The starting design is a helical minibinder of 82 residues that lays its first and third helices against the helices of a DUF3907 domain-containing protein from Paenibacillaceae.

Target sequence: MPSANVKALAESSRDKLKAAIDPLETFLNGHALPQLVAEDNAESFYAGLLSDLRHLLVFSEVSYEKLGALLRRPNFDEKAAERSLYEVYHYCVNAFFYPKNEGYSEDGRYAYTGQDAIRFRAKPVRAARDLVLGVSRVYEELREDLAYYESEYLIQCRLQSK

Starting design: MSLVELLDKVQDDYYDILDMLLEQEIDEEKFEKVLKTFEEVIEVFEENIDKLDEDTVEEVKEFKEQVERVRKAYKRLLEANS

Backbone model:
């Protein structure tokens, strides 16, 4: 990856992460587990969903901070930035699309269209559905932008170490 | 050692703290000790703020915000795992 492209990608990824962080934080501060399970026997679903969303927020905040710190240094460290972009893919993008508690998943039939690509394991309250669908656009864009970091980055690092 | 040089040294430890959060391999005693050291460094700069140039004052503000965000992220990680 040319270095001019890496700095621009770090800047855009930082900005996109911020766009997801704010709604995630607002949702998680405004919705506790008892509030979400008041209607029926869905406690396991909401507990898992909240745990996964809290992890996603932490990973996104940490990645945002790392990219911001690199961009503020007088000398841009391209290698450190590439490591951080790799981490954005594998900690943030993957945490969104492959949540550990599996409260939702991509429907493979609709994933490339962007419409209703997310299917929930249980019917979520509107606020939870709107949050996940609302931030999914950010993580979809990051996944597309950072495709090199899915697998090609590590291959190139191993080839260079020999 | 100047205050600027001290700020540069704590940035490396800041990256290490962020890595602990990302990897979820946190030595809680070390994590808290490092963050308390950062807060003490910030207090030293703030007690001497009238002796600092504008660029250094801005760097101290930025670092203080970074430390506060790291503490918030740590609390949130504990909630996620509880």
């Amino acid at each position: 990856m040319p270095s001019a492209n890496v700095k621009a990608l770090a800047e855009s990824s930082r900005d996109k992460l911020k766009a997801a962080i704010d709604p995630l934080e607002t949702f998680l501060n405004g919705h506790a587990l008892p509030q979400l399970v008041a209607e029926d026997n869905a406690e396991s679903f909401y507990a898992g969903l909240l745990s996964d969303l809290r992890h996603l927020l932490v990973f996104s905040e940490v990645s945002y901070e790392k990219l911001g710190a690199l961009l503020r240094r007088p000398n841009f460290d391209e290698k450190a930035a590439e490591r951080s972009l790799y981490e954005v893919y594998h900690y943030c993008v993957n945490a969104f699309f492959y949540p550990k508690n599996e409260g939702y998943s991509e429907d493979g039939r609709y994933a490339y269209t962007g419409q209703d690509a997310i299917r929930f394991r249980a019917k979520p309250v509107r606020a939870a559905r709107d949050l996940v669908l609302g931030v999914s656009r950010v993580y979809e864009e990051l996944r597309e932008d950072l495709a090199y970091y899915e697998s090609e980055y590590l291959i190139q690092c191993r080839l260079q170490s020999k | 050692m100047s205050l600027v040089e001290l700020l540069d040294k704590v940035q490396d430890d800041y990256y290490d703290i962020l890595d602990m959060l990302l990897e979820q391999e946190i030595d809680e005693e070390k994590f808290e000790k490092v963050l308390k050291t950062f807060e003490e460094v910030i207090e030293v700069f703030e007690e001497n703020i009238d002796k600092l140039d504008e660029d250094t004052v801005e760097e101290v503000k930025e670092f203080k915000e970074q430390v506060e965000r790291v503490r918030k992220a740590y609390k949130r990680l504990l909630e996620a795992n509880s």

All structures and outcomes here are computed rather than measured, so real binding may differ.

The binder's Leu18, Leu21 and Leu22, on helix 1, gather around target Val62, and Leu77, on helix 3, rests against target Val58. Salt bridges flank this nonpolar patch, including those from binder Arg69 to target Glu65 and from binder Lys72 and Arg76 to target Glu25.

What does Ala73Ile do on helix 3, where alanine only grazes target Val58 and Glu61? Predicted binding is improved, and this variant becomes the running best. Isoleucine settles against Glu61, as does binder Arg76, although hydrogen bonds to target His55 and Ser51 disappear. The larger side chain probably fills space that alanine leaves empty.

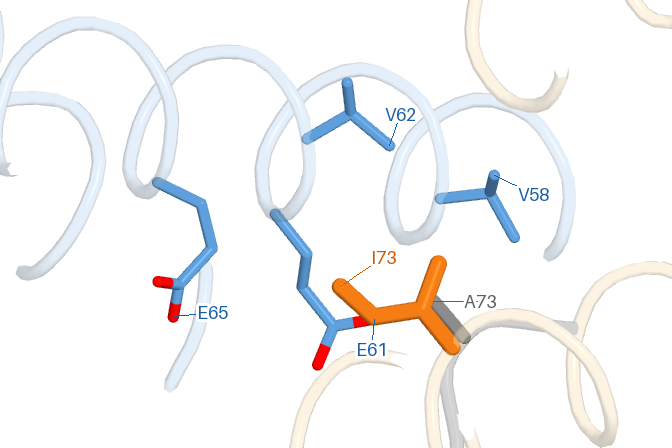
Ala73Ile, with the old side chain in gray, the new in orange, and target Val58, Glu61, Val62 and Glu65 in blue. In every panel, a dashed line is a polar contact in that particular model; the description keeps to bonds found in a majority of the models.

How about Leu18Asn, replacing a helix 1 leucine that lies against target Val62, Glu65 and Lys66? The modelled interaction gets weaker, so leucine stays. Asparagine keeps only Lys66, and its polar amide seems a poor cover for valine and the carbon stems of the charged residues.

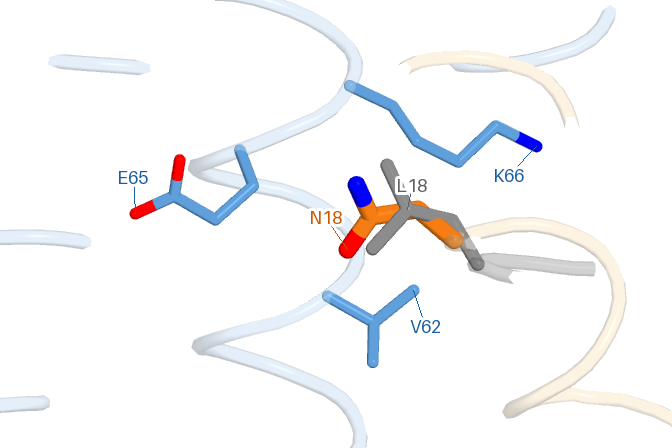
Leu18Asn beside target Val62, Glu65 and Lys66.

What follows from Gln24Ser + Arg76Lys, when the loop glutamine touches target Phe59, and the helix 3 arginine touches target Leu57 and pairs with Glu25 and Glu61? The variant outperforms the running best in silico, and both mutations are kept. Serine has no lasting target contact, while lysine holds both salt bridges. Elsewhere, binder Asp12 pairs with target Arg73, and binder Lys72 releases Glu25. Lysine may fit the acidic pair better, but the credit cannot be divided.

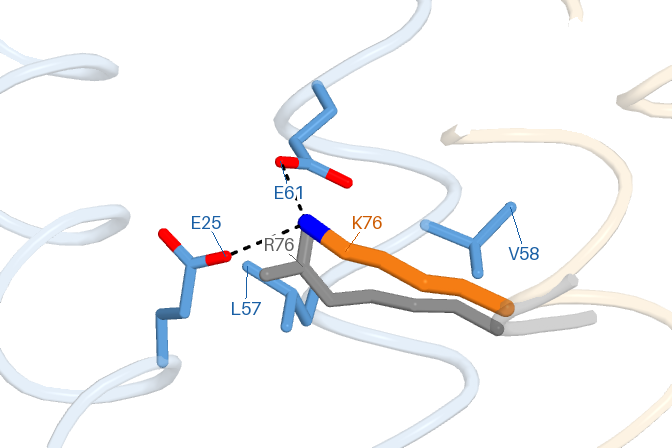
Arg76Lys with target Glu25, Leu57, Val58 and Glu61.

Where does Val10Ala lead, at a helix 1 position with no stable target contact? Predicted binding is unchanged, and valine remains. Alanine makes no lasting contact either, which likely explains the indifference.

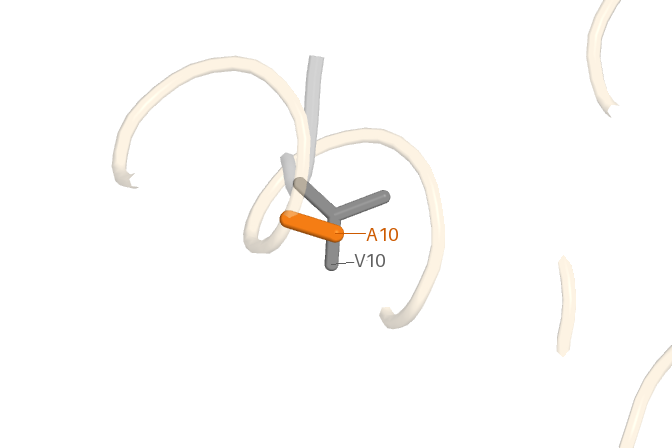
Val10Ala, with no target residue near enough to draw.

What happens with Lys76Leu, given that the lysine bridges target Glu25 and Glu61? This variant is predicted to bind worse and is dropped. Leucine leans on target Leu57 but can form neither salt bridge. Binder Lys72 regains Glu25, apparently too little to replace a positive charge between the two acids.

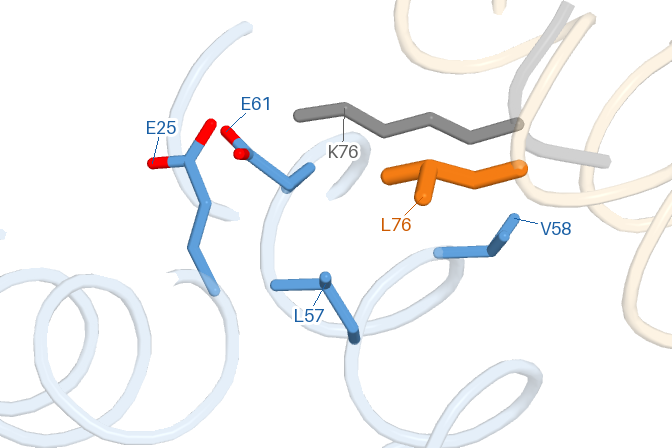
Lys76Leu among target Glu25, Leu57, Val58 and Glu61.

And Ile73Tyr, where isoleucine rests on target Glu61? The modelled interaction stays about as strong, so isoleucine is retained. Tyrosine reaches target Glu61, Val62 and Glu65, hydrogen bonding to the last. The site evidently has room for a ring, though the contacts do not explain why the extra reach brings no gain.

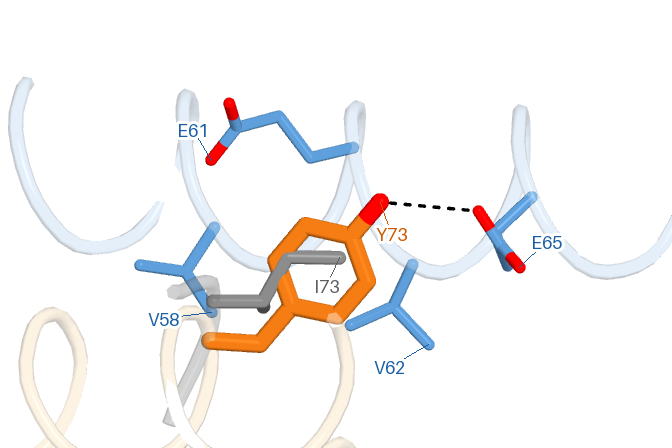
Ile73Tyr facing target Val58, Glu61, Val62 and Glu65.

How does Leu21Ile fare, moving the branch point of a helix 1 side chain that touches target Val62? Predicted binding holds level, and leucine stays. Isoleucine meets the same valine, so these equally sized side chains seem interchangeable here.

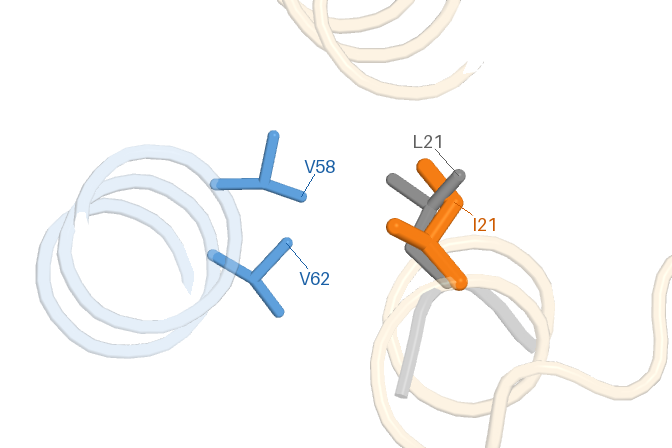
Leu21Ile near target Val58 and Val62.

What comes of Tyr15Met, when this helix 1 tyrosine lies against target Lys66 and Leu70 and hydrogen bonds to the target's Ser84 and Ala80 backbone? Predicted binding is stronger, and the mutation joins the running best. Methionine keeps Lys66 and Leu70 without either hydrogen bond. Perhaps a flexible nonpolar chain fits this surface more comfortably than a rigid ring.

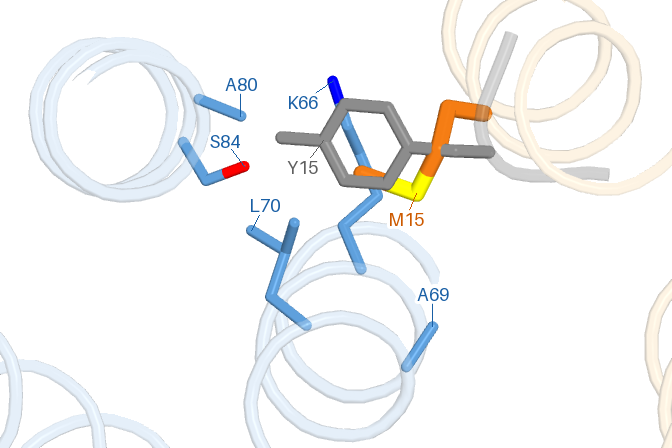
Tyr15Met with target Lys66, Ala69, Leu70, Ala80 and Ser84.

What about Glu62Asp + Arg69Asn, at helix 3 residues that form salt bridges with target Arg72 and Glu65, respectively? The variant performs about the same in silico, and neither mutation is adopted. Aspartate loses hold of the target, while asparagine hydrogen bonds to Glu65. Removing the arginine also removes a positive charge near target Arg72, which may offset the lost bridges.

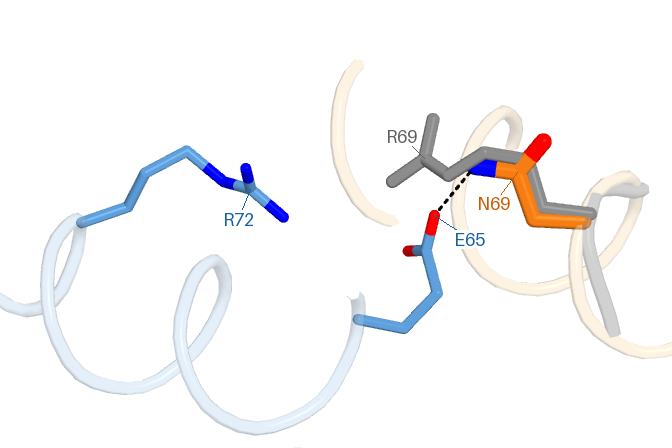
Arg69Asn beside target Glu65 and Arg72.

What does Ile73Arg + Lys76Arg bring, where isoleucine touches target Glu61 and lysine pairs with Glu25 and Glu61? The modelled interaction gets much weaker, and the running best stands. Binder Arg73 bridges target Glu61 and Glu65, but Arg76 leaves both its acids, hydrogen bonding to target Asn29 and approaching the positive Arg54. Binder Met15, Leu18 and Glu62 also lose contacts. Crowding and repulsion are plausible causes, though neither mutation is tested alone.

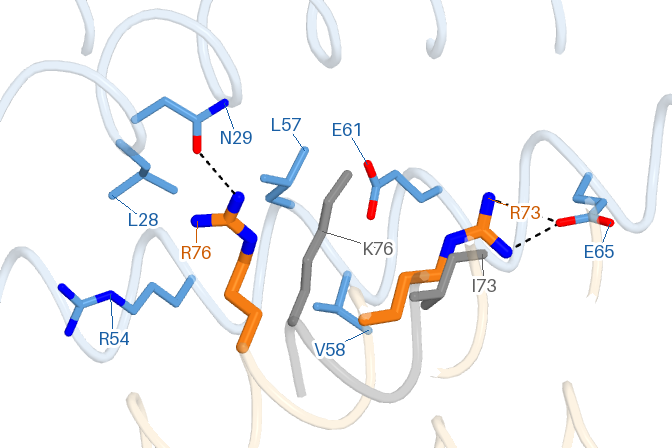
Ile73Arg + Lys76Arg amid target Asn29, Arg54, Leu57, Val58, Glu61 and Glu65.

How does Asp19Ala turn out, when this helix 1 aspartate pairs with target Lys66 and sits near target Glu87? Predicted binding is essentially unchanged, and aspartate remains. Alanine merely brushes Lys66, so losing an attraction and a repulsion together may roughly cancel.

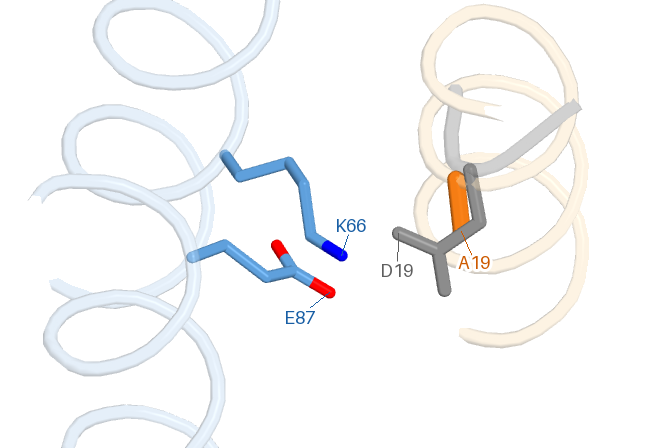
Asp19Ala with target Lys66 and Glu87.

And Gln11Leu + Lys76Arg, with the helix 1 glutamine skimming target Arg73 and the lysine bridging target Glu25 and Glu61? The variant underperforms in silico and is set aside. Leucine likewise only skims Arg73, while arginine keeps both bridges and adds target Leu57. These contacts offer no clear cause. The result fits a preference for lysine at 76, but Gln11Leu could be responsible.

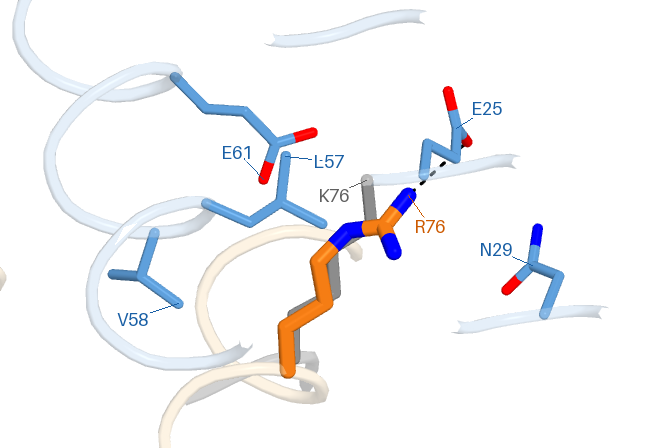
Lys76Arg near target Glu25, Asn29, Leu57, Val58 and Glu61.

What is the effect of Ala80His, near the end of helix 3, where alanine nestles against target Arg54 and His55? Predicted binding is reduced, so alanine stays. Histidine keeps those neighbors and hydrogen bonds to target Ser51, but binder Glu79 loses its salt bridge to Arg54, and binder Asn81 its hydrogen bond to His55. The ring's bulk probably costs more than its new bond returns.

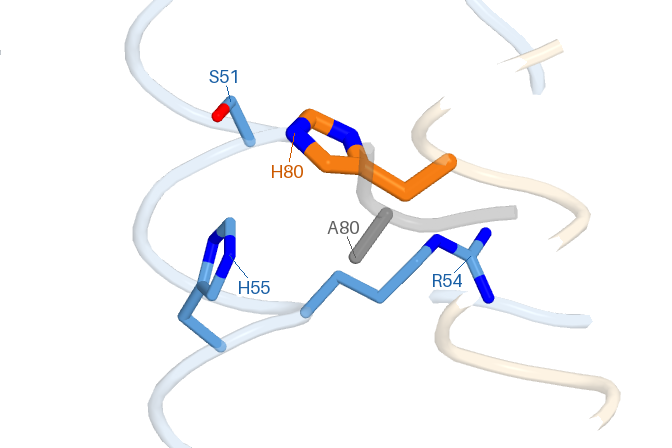
Ala80His against target Ser51, Arg54 and His55.

What follows Asp12Glu, lengthening the helix 1 acid that pairs with Arg73 in a target loop? The variant is predicted to bind about equally well and is not taken up. Glutamate finds no steady partner, suggesting that this peripheral bridge contributes little.

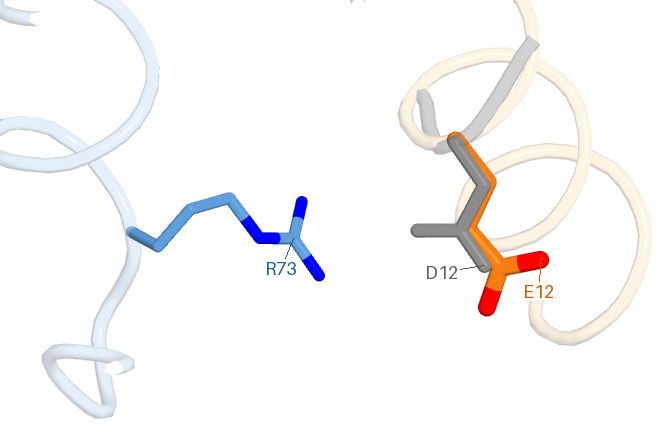
Asp12Glu with target Arg73.

How does Leu21Val + Glu62Asp compare, when the leucine touches target Val62 and the glutamate pairs with target Arg72? Predicted binding is weaker, and both original residues stay. Valine still reaches Val62, while aspartate again loses the bridge. Since Glu62Asp is tolerated alongside Arg69Asn, suspicion falls on looser packing by the smaller valine, but neither variant isolates the cause.

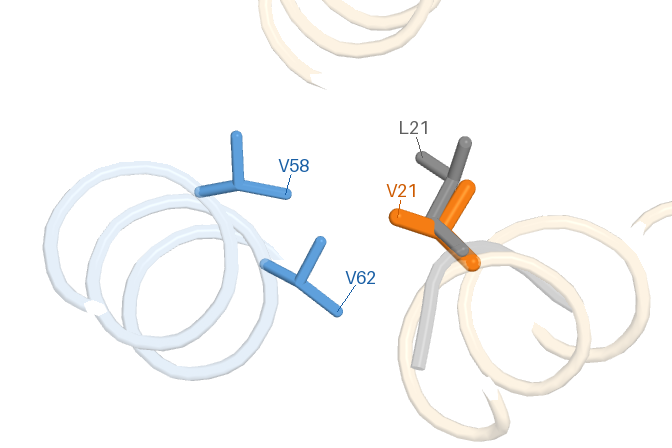
Leu21Val beside target Val58 and Val62.

What results from Leu22Met + Ile73Asn, with the leucine set among target Phe59, Val62, Glu87 and Tyr91, and the isoleucine on target Glu61? The variant is predicted to bind far worse and is discarded. Methionine keeps the same neighbors and asparagine touches target Val58 and Glu61, while binder Lys76 shifts its packing from Glu61 to Leu57 and Val58. A polar amide may be costly in this partly nonpolar spot, though methionine could share the blame.

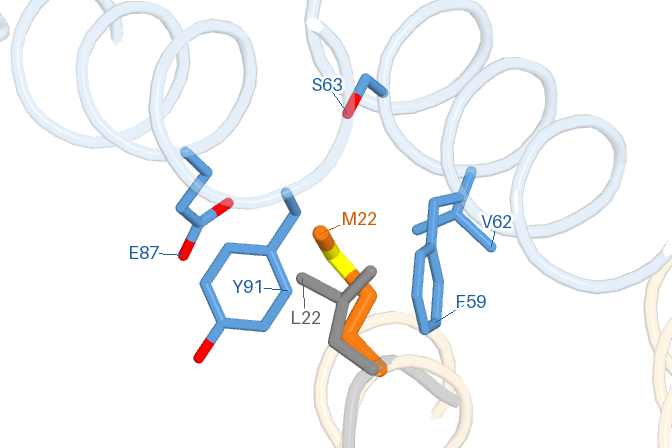
Leu22Met among target Phe59, Val62, Ser63, Glu87 and Tyr91.

The best design overall carries Tyr15Met + Gln24Ser + Ala73Ile + Arg76Lys. It is predicted to bind far better than the start, with a confidently modelled interface.

Final design: MSLVELLDKVQDDYMDILDMLLESEIDEEKFEKVLKTFEEVIEVFEENIDKLDEDTVEEVKEFKEQVERVRKIYKKLLEANS

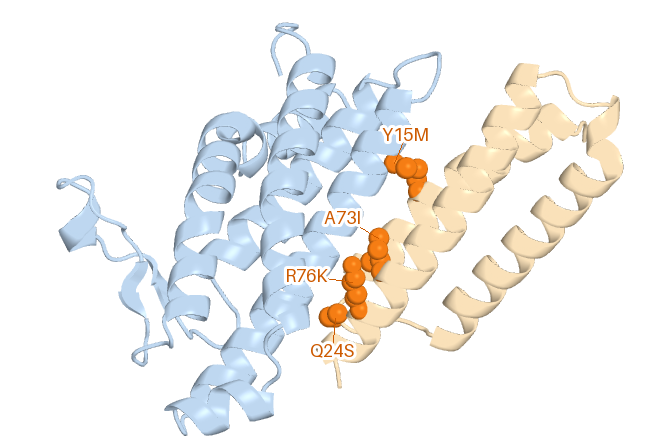
The final complex, with the target in pale blue, the binder in pale orange, and side chains that differ from the start as orange spheres.

What, then, does this target want from a binder? On helix 1, the predictions favor a nonpolar face: methionine at 15 against target Lys66 and Leu70, and leucines at 18, 21 and 22 around target Val62, with isoleucine an equal choice at 21. On helix 3, they favor isoleucine or tyrosine at 73 over target Glu61, lysine at 76 between target Glu25 and Glu61, and a small residue at 80 beside target Arg54 and His55. The salt bridges from binder positions 12 and 19 appear dispensable.

The predictions argue against asparagine at 18, leucine at 76 and histidine at 80. Less certainly, because these mutations come only in pairs, they also discourage valine at 21, arginine or asparagine at 73, and arginine at 76.